Side-chain swaps in a minibinder against PTS sugar transporter subunit IIB

A tryptophan on a surface loop marks the binding site on the target, PTS sugar transporter subunit IIB from Thermoactinomyces. The site also includes loop leucines, accessible backbone groups and helices rich in charged side chains. All structures and binding effects described here come from computed models of the complex, not from measurement.

Target sequence: MNHAIRLMIVCSLGASSGALCRKINEAAQKRGLELIAESTSALWWAEQLSRADVVLYEPQISHLKTEMAKIADEEGIPLAMVDPVAFATMSGEKVLDQVLTLIKR

Starting design, an 88-residue minibinder with three helices: SSERRESRAEIVERIVELLVEAEGKDLVESSSSEEAVIRFIEREVGKEYEMVRKMPLSPSKRRRAEELVARLERKLKKAALAEMRERN

Structure prediction before any mutation:
């Protein structure tokens, strides 16, 4: 198994979701799932889309949803808000479940 | 009516404008002086420049990314200072 699921977490300007990404990556490793979560800013996410299988944006930038959806639709990549409860509790397990549901189709 | 299909560049520019609007208001609400606001903006923009430095970009894409960050910085400073003047 040579390719991991690439999850992109999109954050507000200057922010980093490094802690959430660590929890997601830990949950994936615990399950033996080949998944890598990385964060990026809302400014740069579109330049990095070729490296993503699924994109989740932080609830704090939900006002960007309409514009982000235009780009994600062009690339055929699933886009959703990080589950607000999972984000508030920093639950890597819940985010991982969300991702797996989004890509099962 | 908006029948014309947007280019990706136009969508990215709207994302920049939305970020500037939201961040500009938050900065003014949390800051007591123009100097503090400017210093904060420069620090956050510095983080974006570091991200660009680490990205594997062609020379022409790197130039465009750096120009985008510079434009963002100018827009943030302008929006935040304008908001502060309206309060006084």
């Amino acid at each position: 198994m040579n390719h991991a699921i690439r999850l992109m977490i999109v954050c507000s300007l200057g922010a980093s979701s490094g802690a959430l990404c660590r929890k997601i990556n830990e949950a994936a490793q615990k399950r033996g799932l080949e998944l890598i979560a990385e964060s990026t800013s809302a400014l740069w996410w579109a330049e990095q889309l070729s490296r993503a299988d699924v994109v989740l944006y932080e609830p704090q930038i939900s006002h960007l949803k309409t514009e982000m959806a235009k780009i994600a639709d062009e690339e055929g990549i699933p886009l959703a808000m990080v589950d607000p409860v999972a984000f508030a509790t920093m639950s890597g397990e819940k985010v991982l479940d969300q991702v797996l549901t989004l890509i099962k189709r | 009516s908006s029948e014309r299909r947007e280019s990706r560049a136009e969508i990215v520019e709207r994302i920049v404008e939305l970020l500037v609007e939201a961040e500009g208001k938050d900065l003014v609400e949390s800051s007591s002086s123009e100097e503090a606001v400017i210093r904060f903006i420069e620090r956050e923009v510095g983080k974006e420049y570091e991200m660009v430095r680490k990205m594997p970009l062609s020379p022409s894409k790197r130039r465009r990314a750096e120009e985008l960050v510079a434009r963002l910085e100018r827009k943030l400073k302008k929006a935040a200072l304008a908001e502060m003047r309206e309060r006084n």

In trial 1, E23T with E48W makes predicted binding weaker. Binder E23, in helix 1, only grazes target L13, whereas E48, in helix 2, lies against target L13 and L43 and hydrogen-bonds to S41, W44 and the G14 backbone. The variant cannot be placed reliably on the target. A bulky indole is unlikely to reproduce the carboxylate's hydrogen bonds, though neither swap is tested alone.

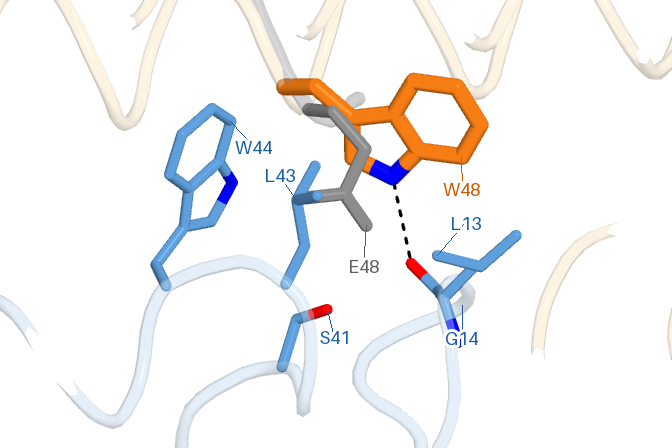
E48W near target L13, G14, S41, L43 and W44, with the old side chain gray, the new one orange and target residues blue. In every panel, a dashed line is a polar contact in that particular model; a bond that most other predictions lack is treated as absent in the text.

In trial 2, E6K in the binder is expected to lower affinity for the target sharply. The original loop glutamate forms a salt bridge with target K70 while lying near target E67. Lysine might in principle pair with E67, but no dependable binding arrangement emerges, suggesting that the attraction to K70 matters more.

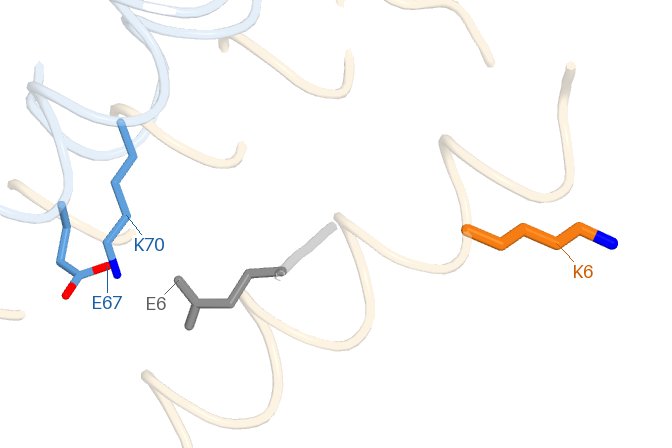
E6K near target E67 and K70, with the variant laid onto the earlier design's pose.

In trial 3, I15W with E48Y appears to impair modelled binding severely. Binder I15, in helix 1, rests against target E67 before the swap, and the variant's contacts are too uncertain to describe. A second aromatic at binder position 48 fits a need for glutamate there, but the added bulk at position 15 may also contribute.

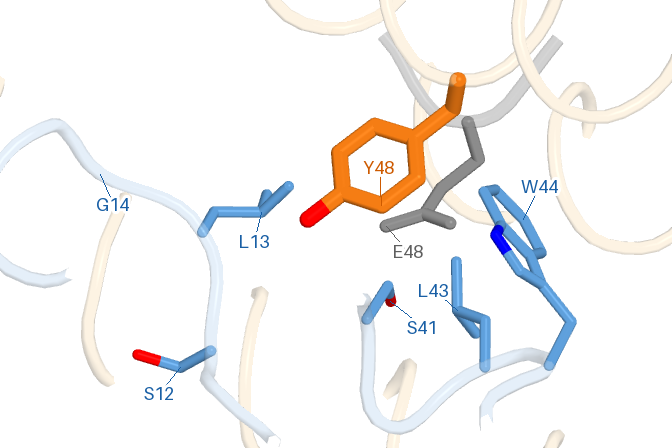
E48Y among target S12, L13, G14, S41, L43 and W44.

In trial 4, K61E makes predicted binding stronger. The lysine, in binder helix 3, hardly reaches target E47, while the glutamate forms a salt bridge with target R51. Binder L57 and R64 also settle against target Q48 and E47, respectively, although binder K47 leaves target G14. The new charge pair probably secures this edge of the interface, and the variant becomes the current lead.

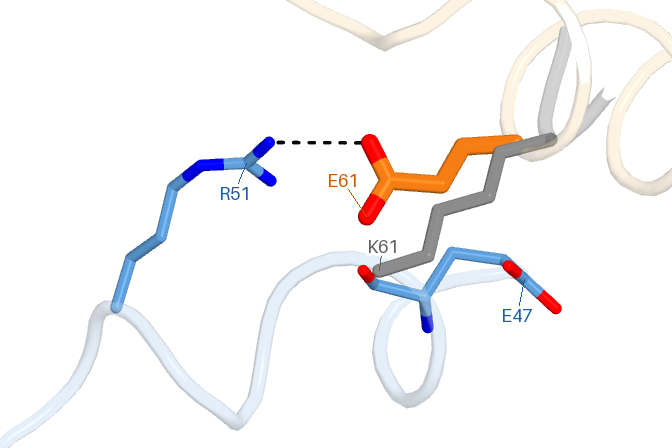
K61E near target E47 and R51, with the old binder laid onto the new pose.

In trial 5, L19H and M51K in the binder are expected to lower affinity greatly. In the current lead, L19 of helix 1 nestles among target L13, A42, L43 and L64, and M51 of helix 2 lies along target T40, S41 and W44. Both swaps replace a nonpolar side chain with a polar one. With no credible placement for the variant, this trial cannot separate their effects.

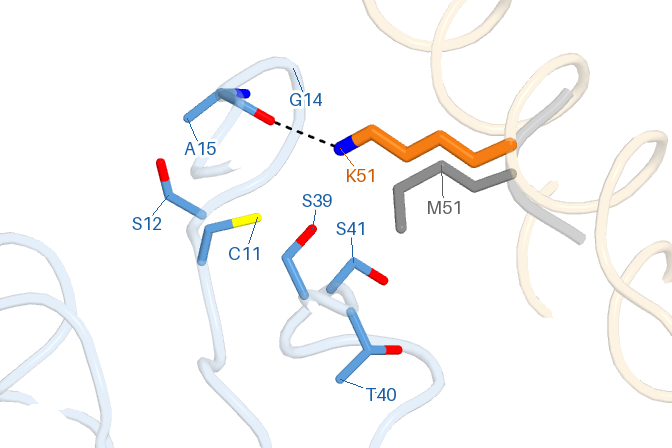
M51K near target C11, S12, G14, A15, S39, T40 and S41.

In trial 6, R5Q, R8I and M51R together appear to impair computed binding severely, leaving the binder's position uncertain. Binder R5, in a loop, has no steady partner, but R8 in helix 1 leans on target I71 and forms salt bridges with E74 and E75. Isoleucine cannot keep those charge pairs, which is one plausible cost. Arginine may also fit poorly where binder M51 meets target W44.

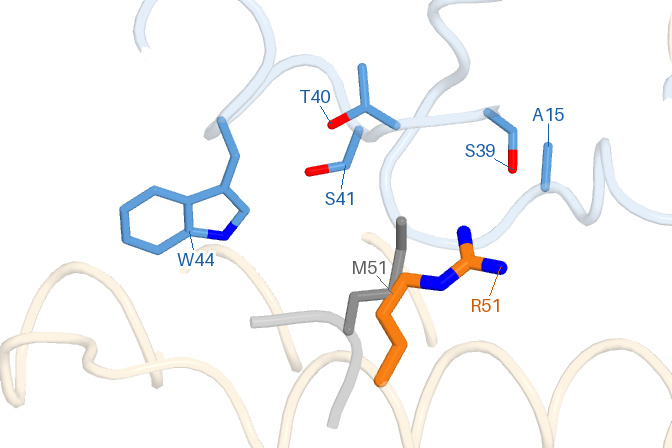
M51R near target A15, S39, T40, S41 and W44.

In trial 7, M51K, P56E and L72F make predicted binding much stronger. Binder K51 stays against target W44 and adds a hydrogen bond to the A15 backbone. In the binder loop, P56 only brushes target Q48 and R51, whereas E56 makes a backbone hydrogen bond to R51. In helix 3, F72 covers target L13 and L43 as leucine did, with a larger surface.

Elsewhere, binder K47 and M55 gain contact with target G14 and T40, respectively, while binder E23 leaves target L13 and binder L68 and V69 leave target L43. No swap can be credited alone, but lysine is evidently acceptable at position 51, which points suspicion in trial 5 toward L19H. All three swaps join K61E in the current lead.

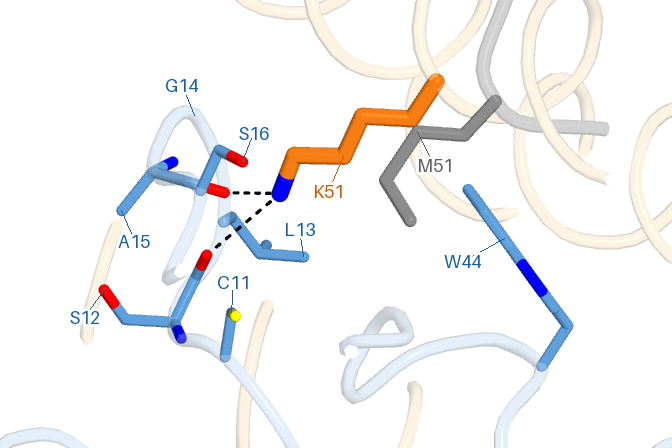
M51K among target C11, S12, L13, G14, A15, S16 and W44.

In trial 8, L19H alone is expected to lower affinity for the target sharply. Histidine keeps contact with target A42, L43 and L64 but loses L13. Binder E23 regains target L13, while binder V69 parts from target W44. The likely explanation is that a flat, polar imidazole is a poor substitute for leucine in this hydrophobic patch.

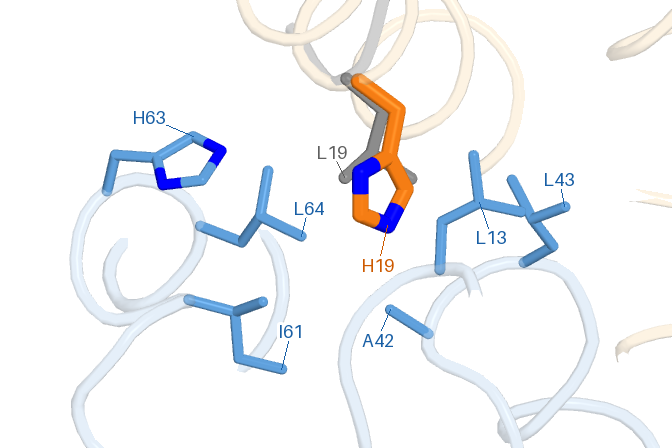
L19H among target L13, A42, L43, I61, H63 and L64.

In trial 9, R64H appears to impair modelled binding. Binder R64, in helix 3, lies against target E47 and forms a salt bridge with it. Histidine keeps the contact and offers a hydrogen bond, but it is mostly uncharged at neutral pH, so the loss probably reflects the missing charge pair.

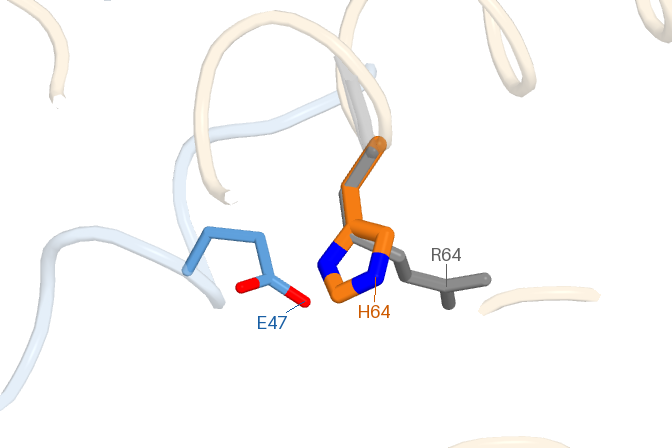
R64H beside target E47.

In trial 10, V12S makes predicted binding weaker. At this position in binder helix 1, valine and serine both only skim target A46 and I71, so the contacts do not explain the result.

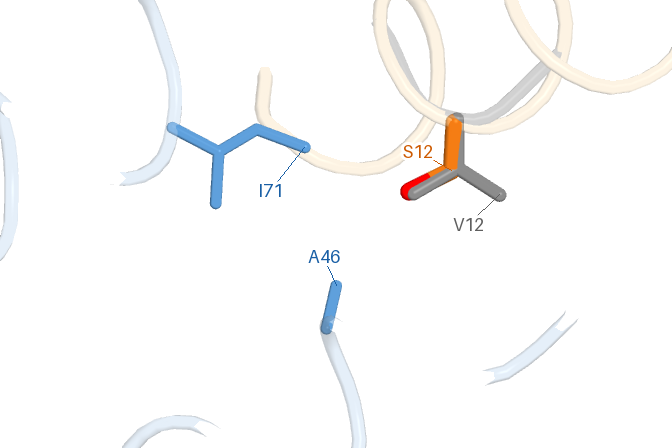
V12S near target A46 and I71.

In trial 11, E56R and E61Y in the binder are expected to lower affinity. Position 56 retains its backbone hydrogen bond to target R51, but Y61 gives up the salt bridge to that arginine for a glancing contact with target E47. The lost bridge is a likely cause, in keeping with trial 4, although a new positive charge near target R51 could add to it.

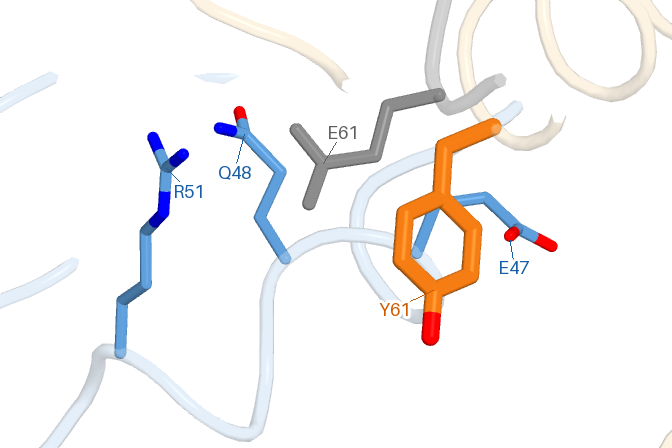
E61Y near target E47, Q48 and R51.

In trial 12, R14K with E44L appears to improve computed binding. In binder helix 1, K14 stays against target E67 and near the like-charged K70, but lacks the arginine's salt bridge to E67. In helix 2, E44 scarcely meets target G14, whereas L44 rests on target L13. This added hydrophobic contact is the more obvious source of the gain, though the swaps are not isolated. Both pass into the current lead.

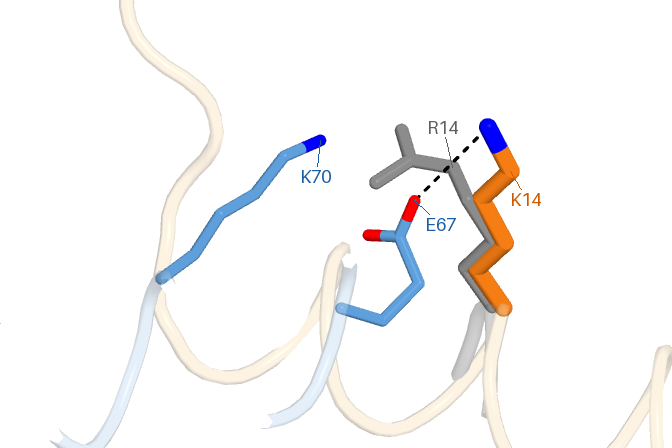
R14K beside target E67 and K70.

In trial 13, L19I, K51I and R64H make predicted binding much weaker. Binder I19 no longer reaches target L43, and H64 has no lasting hold on target E47. Binder I51 forfeits the lysine's hydrogen bonds to the target S12 and A15 backbone and only grazes W44. Binder E48 also shifts from target L13 to L43, while binder R8 and I15 lose target I71 and L64, respectively. The damage may be spread across all three swaps.

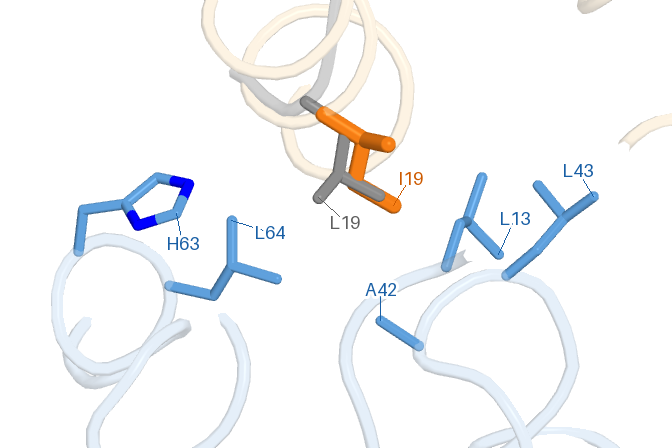
L19I among target L13, A42, L43, H63 and L64.

In trial 14, F40E and S60A in the binder are expected to leave affinity for the target about intact. These positions, in helices 2 and 3, make no steady contact with the target before or after, which probably explains their tolerance. Neither swap is carried forward.

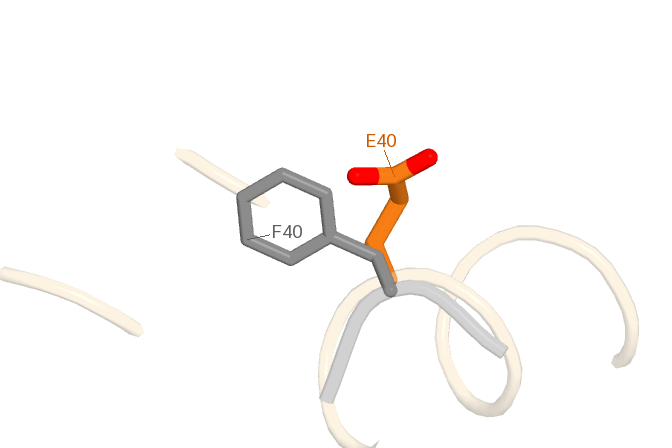
F40E, with no target residue close enough to be drawn.

In trial 15, L19H with R64H appears to impair modelled binding severely. Binder H64 again trades the salt bridge with target E47 for a hydrogen bond. Binder H19 this time touches target L13, A42, L43 and L64, just as leucine does. Each swap is unfavorable alone, and the result suggests that the chemistry of position 19 matters even when its neighbors are retained.

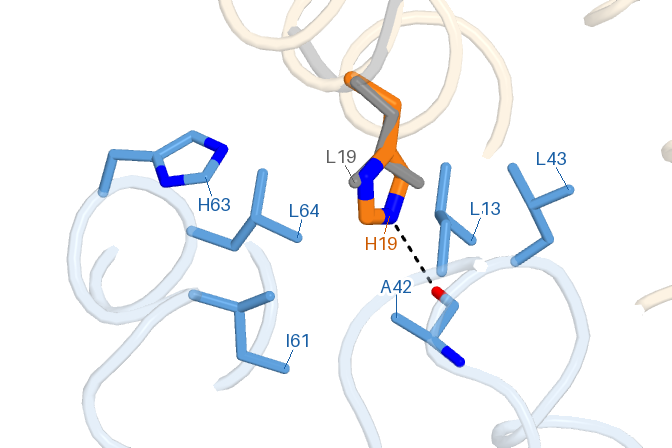
L19H near target L13, A42, L43, I61, H63 and L64.

In trial 16, E13N with L19H makes predicted binding much weaker. Binder position 13, in helix 1, has no steady target partner in either form. Binder H19 keeps the leucine's neighbors and even hydrogen-bonds to the target A42 backbone. Elsewhere, binder K51 gains target S41, binder V69 moves from target W44 to L43, and binder I15 loses target L64. Given trial 8, histidine is the likelier cause, its hydrogen bond apparently failing to repay the burial of a polar ring.

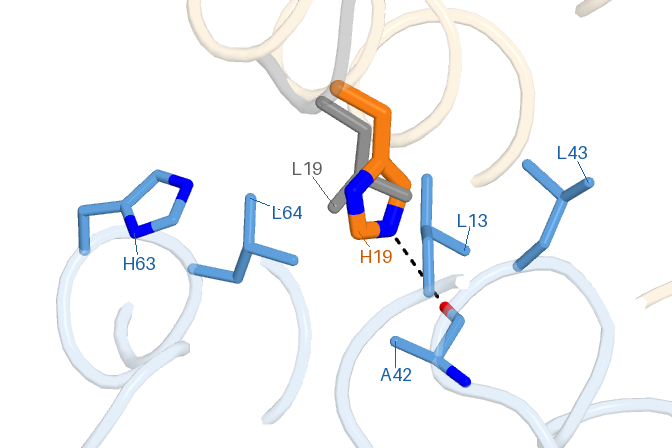
L19H beside target L13, A42, L43, H63 and L64.

The best design overall is the current lead from trial 12, carrying R14K, E44L, M51K, P56E, K61E and L72F. Its interface is modelled with confidence, and it is predicted to bind much more strongly than the starting design.

Final sequence: SSERRESRAEIVEKIVELLVEAEGKDLVESSSSEEAVIRFIERLVGKEYEKVRKMELSPSERRRAEELVARFERKLKKAALAEMRERN

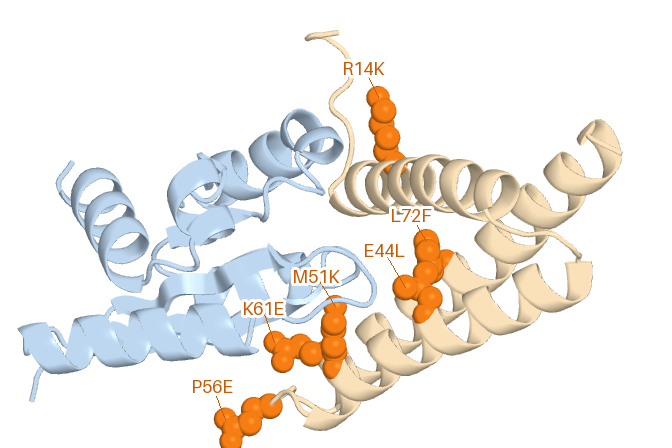
The whole final complex, with the target pale blue, the binder pale orange and the side chains that differ from the start as orange spheres.

The predictions favor a binder that covers the target's loop leucines and tryptophan with nonpolar side chains. Binder L19 fills the patch formed by target L13, A42, L43 and L64, supported by binder L44 and F72, while binder V52, M55, A65, L68 and V69 surround target W44. Beside this core, the favored side chains form hydrogen bonds: binder E48 to target S41 and the G14 backbone, and binder K51 to the target S12 and A15 backbone. The evidence for positions 44, 48, 51 and 72 comes only from combined swaps.

At the rim, the predictions favor complementary charges: binder E6 opposite target K70, binder R8 opposite target E74 and E75, binder E61 opposite target R51, and binder R64 opposite target E47. They argue against breaking these pairs, against histidine at binder position 19 and serine at 12, and, less directly, against aromatics at 48.